# Substitutions in a helical minibinder against a PspA-associated domain-containing protein

The binder covered a patch of a PspA-associated domain-containing protein made of short strands, glycine- and serine-containing loops and the edge of a helix. The surface mixed exposed hydrophobic side chains with accessible backbone and many acidic groups.

Target sequence: MIIRIMGEGQFDVENVDQDLLQKYDNQVEDAVNAGNEEAARTALKALHEYVTANGKAVADDYLGSSDVVIPFVDATLAEIAELLTGEGFIPDPA

Starting binder: SPRERRIEEVAEELVELYAKALPEGAEEARRILLEFLRKNGPEVFEAQKPSFLADMAKLGIPEERQVVLFVRQIERLLEAQAQ

The predicted pose of the binder on its target:
């Protein structure tokens, strides 16, 4: 699975802990649903940091699109909410 | 030089699109795009642009807003490279 972190690049997260990735994604969704802007910013930053630290960076000359798009770290609540689907940014496993 | 001319042409094309969406930001966008192209080359840029825009299109983002977001992405990549 390829994730785009807006402002950072694309990351292959095939080999990361998928339950932990989903937990970070759920924390963003929960904070946004609660209308807690500070919690949402903190959760979004944590998700960014997890993906960038644990994912494999995709080469900057890669032509492929991404499976998931995560907004800029400084996105507003409204911008974050636009990208959430009721399952967060990352679709639940089938 | 031919490379500098290509870089300026690539940047100018995007600035025209950017200006349709956000005319007051167009000169800053031009400066950001030129800096990225000079540092990273047009080849990296030509890969980054269609990849990013394809992701935005899949999200249903209008074309003019896609360009504004792409320049914001480029700005962030430049900032990361300066650290």
């Amino acid at each position: 699975m390829i994730i785009r972190i807006m402002g950072e690049g694309q990351f292959d997260v095939e080999n990361v802990d998928q339950d932990l990735l989903q937990k970070y994604d759920n924390q963003v969704e929960d904070a946004v649903n609660a209308g807690n802007e500070e919690a949402a910013r903190t959760a979004l930053k944590a998700l960014h940091e997890y993906v960038t630290a644990n994912g494999k960076a995709v080469a900057d000359d890669y032509l492929g699109s991404s499976d998931v798009v995560i907004p800029f770290v400084d996105a507003t609540l409204a911008e974050i909410a636009e990208l959430l689907t009721g399952e967060g940014f990352i679709p639940d496993p089938a | 030089s031919p490379r500098e001319r290509r870089i300026e042409e690539v940047a100018e094309e995007l600035v025209e699109l950017y200006a349709k969406a956000l005319p007051e930001g167009a000169e800053e966008a031009r400066r950001i795009l030129l800096e990225f192209l000079r540092k990273n080359g047009p080849e990296v840029f030509e890969a980054q642009k269609p990849s990013f825009l394809a992701d935005m299109a899949k999200l249903g983002i209008p074309e003019e807003r896609q360009v504004v977001l792409f320049v914001r992405q480029i700005e962030r990549l430049l900032e990361a490279q300066a650290q």

The 83-residue binder met this patch with its third and fourth helices. All structures and changes in binding were computed, and none was checked by experiment. Each step was compared with the template, meaning the best design up to that point.

## Helix 3 along the target's strands and loops

Phe52Met/Leu77Asp was predicted to diminish binding. In helix 3, methionine still rested on the target's Arg4 and Met6, as the phenyl ring had. In helix 4, aspartate gave up leucine's packing against the target's Glu8, and binder residues 47, 48 and 51 also lost loop contacts. Either substitution could have been responsible.

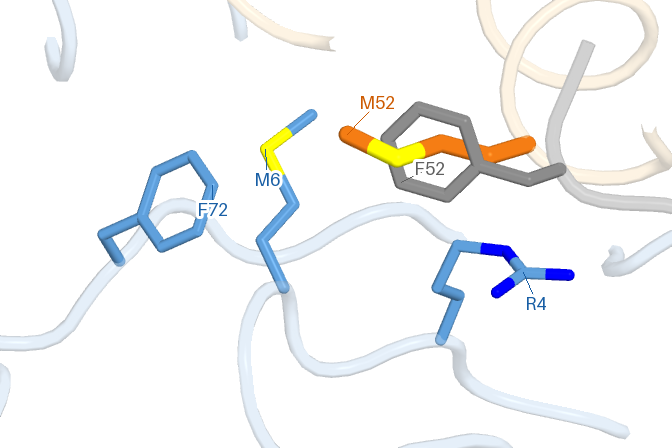
Phe52Met with target Arg4, Met6 and Phe72; in the close-ups, the old side chain is gray, the new one orange and the target blue. Dashes in these pictures mark polar contacts in a single prediction; only those that persist from model to model count as bonds in the text.

Ser51Ala/Lys58Leu ranked worse. Ser51 had hydrogen-bonded to the target's Arg4, Gln10 and Gly64 backbone, and Lys58 to its Ser66 backbone. Neither replacement side chain could form hydrogen bonds, and both only grazed the surface.

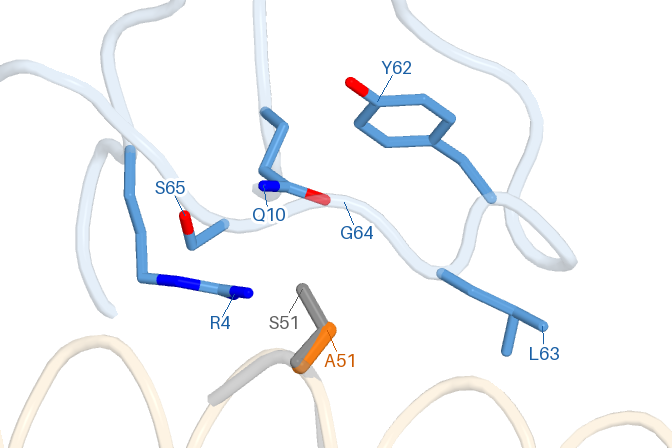
Ser51Ala with target Arg4, Gln10 and Gly64.

Ala47Ser was predicted to be tolerated, without improving on the template. Serine kept alanine's contact with the target's Asp61, reached Leu63 and hydrogen-bonded to the Asp60 backbone. The binder's Gln48 lost its own bond to that backbone, so one donor may simply have replaced another.

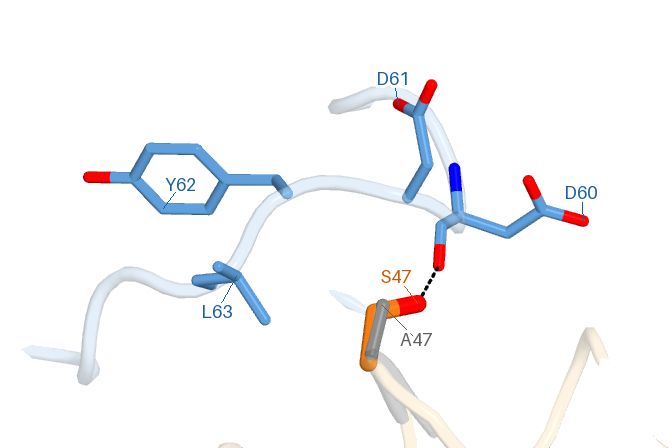
Ala47Ser with target Asp60, Asp61 and Leu63.

With Phe52Ile, predicted affinity decreased sharply. No reliable bound arrangement emerged, so the new contacts could not be read. A side chain branched at its beta carbon may have been a poor substitute for the flat ring lying on the target's Arg4 and Met6.

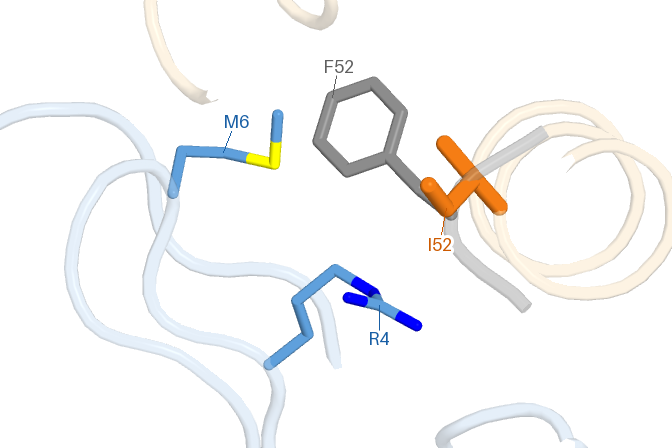
Phe52Ile with target Arg4 and Met6.

Gln48Tyr left predicted affinity about the same. Glutamine had bonded to the backbone of the target's Asp60, while tyrosine both packed against and hydrogen-bonded to that residue. Packing lost at binder positions 47, 52 and 59 may have offset any benefit.

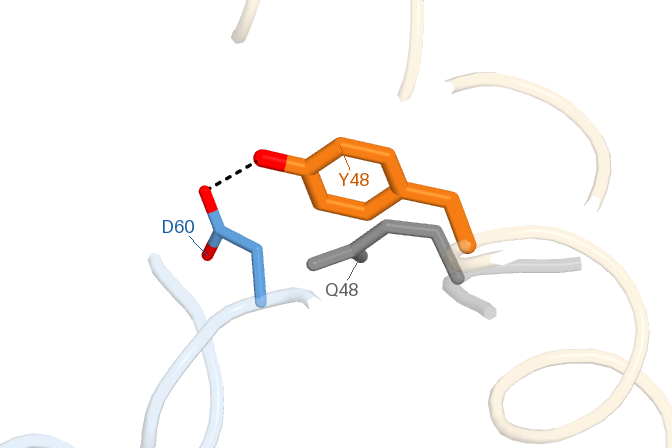
Gln48Tyr with target Asp60.

## Polar contacts and edges of both helices

Arg76Ser, in helix 4, was predicted to be harmless. Arginine had lain against the target's Gly7 and Phe72 and formed a salt bridge with Asp74, whereas serine reached only Gly7. The salt bridge therefore seemed dispensable in this template.

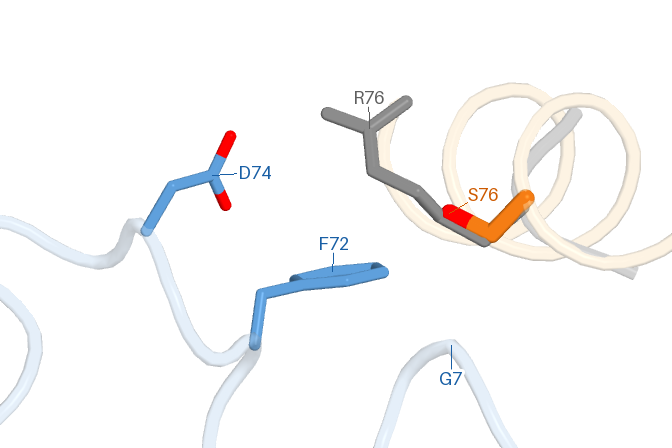
Arg76Ser with target Gly7, Phe72 and Asp74.

Ser51Asp was predicted to be damaging. Although aspartate might have paired with the target's Arg4, it only leaned on Leu63, and serine's hydrogen bonds disappeared along with some packing elsewhere in helix 3. Like alanine, aspartate lacks a side-chain donor, which suggested that the small hydroxyl suited this site.

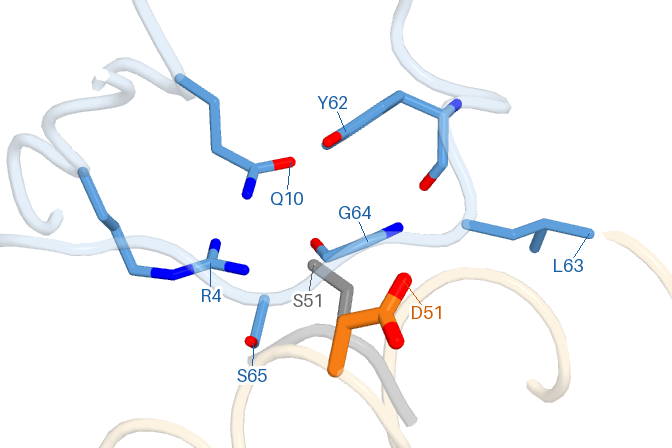
Ser51Asp with target Arg4, Gln10, Leu63 and Gly64.

Arg76Lys was predicted to boost binding and became the template. Lysine kept the same packing on the target's Gly7 and Phe72 and the same salt bridge to Asp74, so the contacts did not explain the gain.

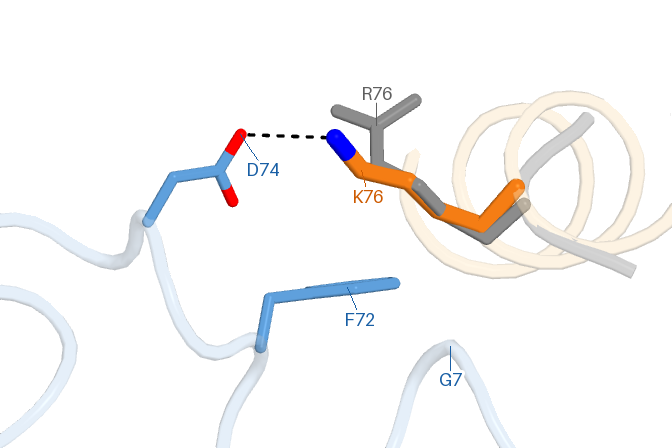
Arg76Lys with target Gly7, Phe72 and Asp74.

Gln73Arg, also in helix 4, ranked level with the new template. Arginine retained glutamine's hydrogen bond to the target's Gly7 backbone and traded packing on Phe72 for a salt bridge with Asp60. Meanwhile the binder's Arg65 lost its bridge to the target's Glu82, perhaps cancelling the new pairing.

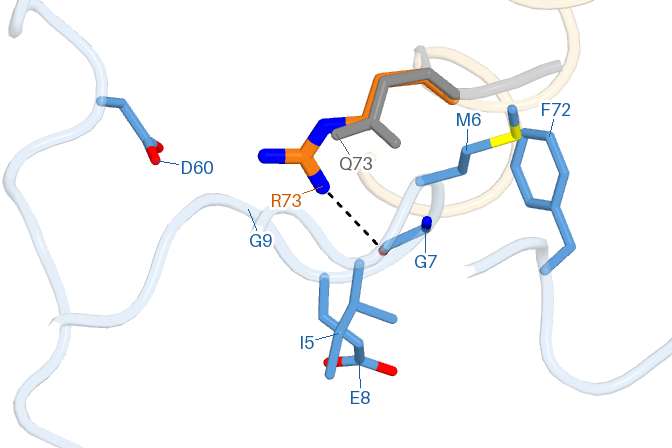
Gln73Arg with target Gly7, Asp60 and Phe72.

Pro50Ile increased predicted affinity greatly and was carried forward. Proline had made no lasting contact, and isoleucine only brushed the target's Leu63, although the binder's Val44 gained packing on target Asp60 and its Ser51 a bond to target Gln10. Proline lacks the amide hydrogen needed within a helix, so replacing it may have steadied helix 3 just ahead of Ser51 and Phe52.

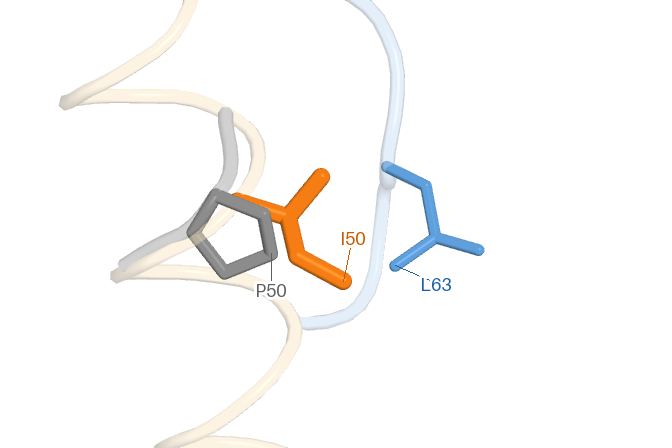
Pro50Ile with target Leu63.

## The patch around the target's Arg4, Met6 and Glu8

Phe52Tyr/Lys58Phe ranked far worse. Tyrosine stayed on the target's Arg4 but lost Met6, possibly because its hydroxyl fitted poorly there. Phenylalanine at 58 made no persistent contact, whereas lysine had bonded to the target's Ser65 and Ser66. The two effects could not be separated.

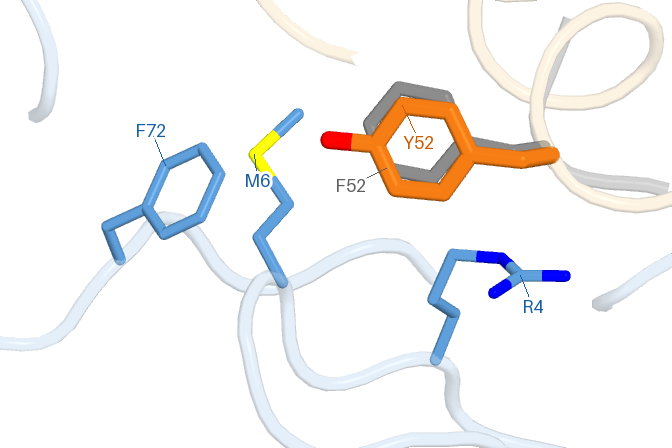
Phe52Tyr with target Arg4, Met6 and Phe72.

Phe52Ala was predicted to be harmful. The methyl group hardly reached the target's Arg4 and left Met6 altogether. The binder's Met56 also came off that methionine, and its Gln73 off the target's Gly7, suggesting that the ring had helped seat its neighbours.

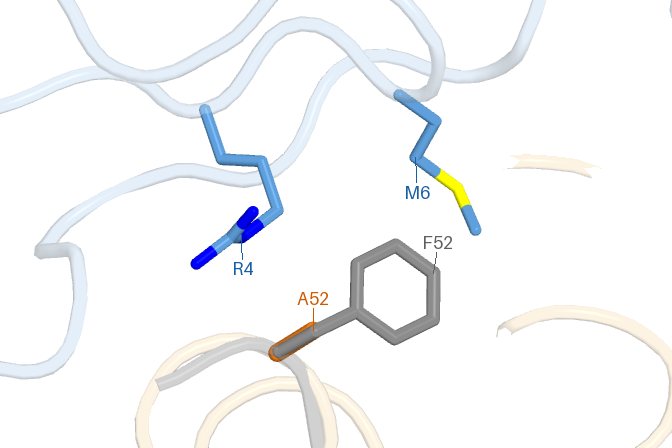
Phe52Ala with target Arg4 and Met6.

Phe52Val was predicted to diminish binding severely. Valine touched the target's Arg4 but not Met6, and the binder's Leu59 and Leu69 lost packing too. Both valine and isoleucine had now caused larger setbacks than alanine, which pointed to shape as well as size: beta-branched residues crowd a helical backbone and cannot reproduce a ring's reach.

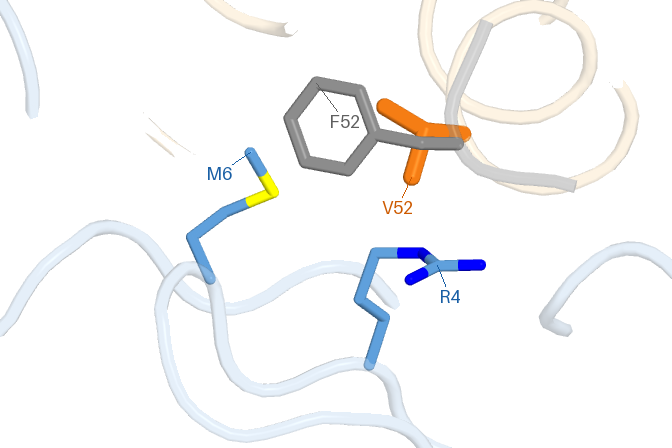
Phe52Val with target Arg4 and Met6.

Leu77Asp on its own decreased predicted affinity. Leucine had only skimmed the target's Glu8 in this template, and aspartate skimmed Gly7 instead. The salt bridges from binder Arg65 and Arg72 to target Glu82 and Glu79 were lost. Repulsion from the acidic surface may have shifted helix 4, and this substitution could account for the earlier loss with Phe52Met.

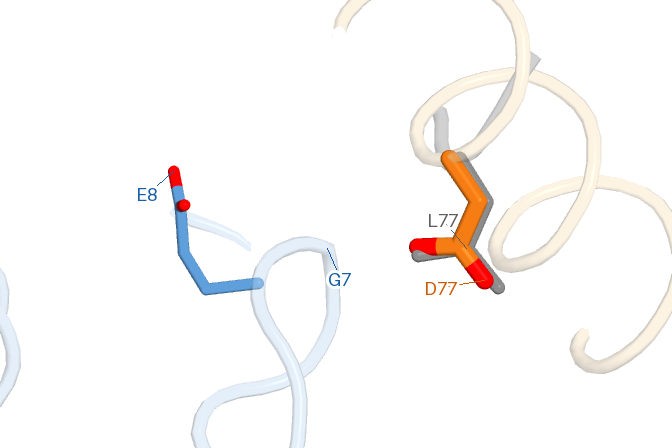
Leu77Asp with target Gly7 and Glu8.

Phe52Tyr/Asp55Leu was predicted to be highly damaging, and the complex could not be modelled with confidence. Asp55 had formed a salt bridge with the target's Arg4 and hydrogen bonds with the side chain and backbone of Ser66, none of which leucine could supply. Tyrosine had also featured in another poorly ranked pair, so the loss could not be assigned to position 55 alone.

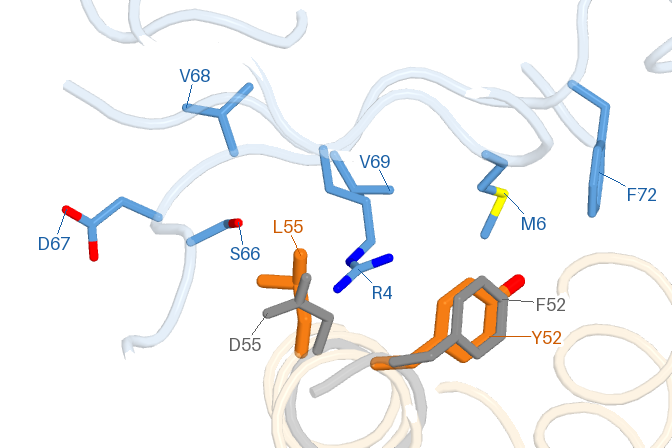
Asp55Leu and Phe52Tyr with target Arg4, Met6, Ser66 and Val69.

## The target's Gly7 loop and serine pair

Lys49Ala/Gln73Asp was predicted to be advantageous and became the template. Position 49 made no steady contact before or after, though alanine generally favors helices. Aspartate at 73 kept a hydrogen bond to the target's Gly7 backbone and packed on Phe72 instead of Gly7. The binder's Met56 and Leu77 regained packing on target Val69 and Glu8. Against that, its Ser51 kept only the bond to target Arg4, and its Glu43 came near the like-charged target Asp61. Neither substitution was tested alone, so the credit remained with the pair.

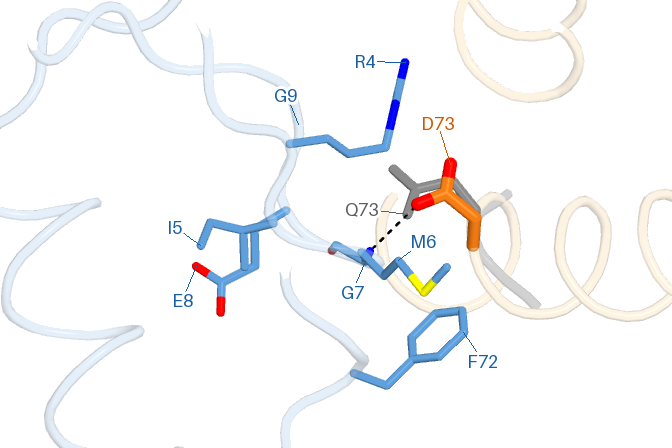
Gln73Asp with target Gly7 and Phe72.

Asp55Glu/Lys58Arg ranked far worse, despite conserving both charges. Glutamate kept the bridge to the target's Arg4 and the bonds to Ser66 but no longer packed on Val69, while arginine kept the Ser66 backbone bond and lost Ser65. Binder Val44 and Ala47 came away from target Asp60 and Asp61, as binder Ile61 and Arg65 settled against target Glu82. The longer side chains may have tilted helix 3.

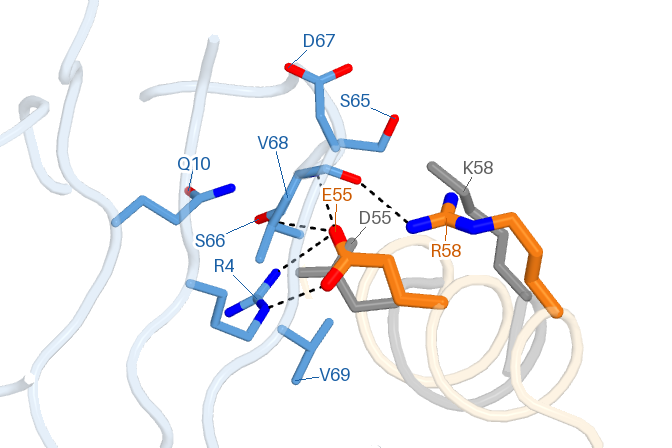
Asp55Glu and Lys58Arg with target Arg4, Ser65, Ser66 and Val69.

Lys58Leu alone was predicted to be tolerated, and the template stayed unchanged. Leucine lost lysine's hydrogen bonds to the target's Ser65 and Ser66 and only grazed Ser65. Those bonds thus appeared optional, which cast suspicion on the changes at 51, 52 and 55 in the earlier pairs involving position 58, although templates and replacements differed.

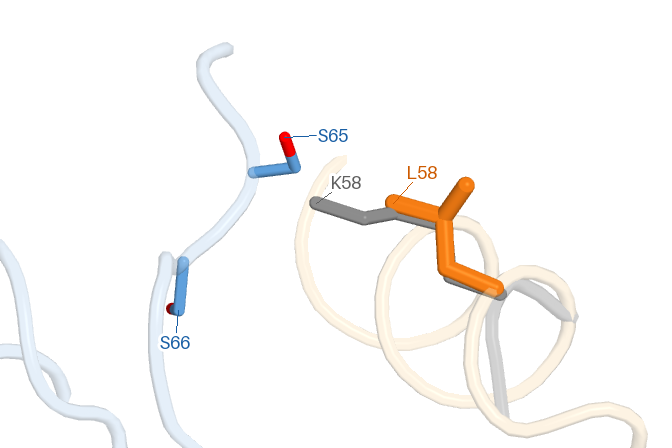
Lys58Leu with target Ser65 and Ser66.

## The interface as a whole

The best design carried Lys49Ala/Pro50Ile/Gln73Asp/Arg76Lys. It ranked far better than the starting binder, and its interface was modelled with confidence.

Final binder: SPRERRIEEVAEELVELYAKALPEGAEEARRILLEFLRKNGPEVFEAQAISFLADMAKLGIPEERQVVLFVRDIEKLLEAQAQ

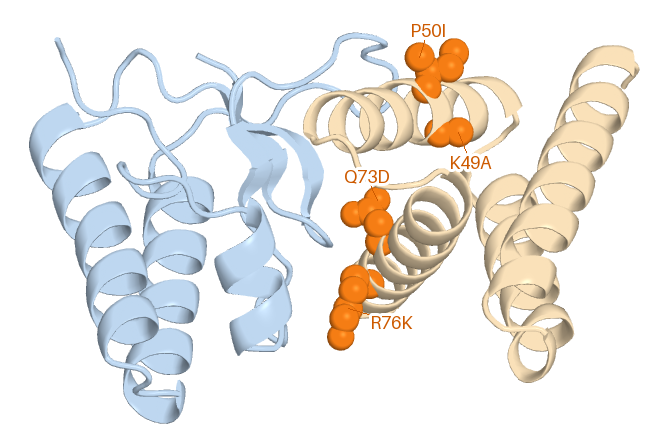
The final complex, with the target pale blue, the binder pale orange and side chains that differ from the start as orange spheres.

The predictions favored a helix 3 built around Phe52, its ring against the target's Arg4 and Met6. Beside it they favored a small hydroxyl at 51 and, on evidence from paired substitutions only, a short aspartate at 55 linking the target's Arg4 and Ser66. Isoleucine was strongly preferred to proline at 50. Binder Met56 and Leu59 covered the target's Met6, Val69 and Leu83, but were never varied.

On helix 4, the predictions favored lysine at 76 near the target's Asp74, leucine at 77, and aspartate at 73 in company with Ala49. The untested binder Arg65 and Arg72 supplied positive charge opposite the target's Glu82, Asp74 and Glu79. Positions 47, 48 and 58 each accepted a substitution without gain. The changes to avoid were small or beta-branched residues at 52, aspartate at 51 or 77, and, less certainly, tyrosine at 52 or a longer or nonpolar residue at 55.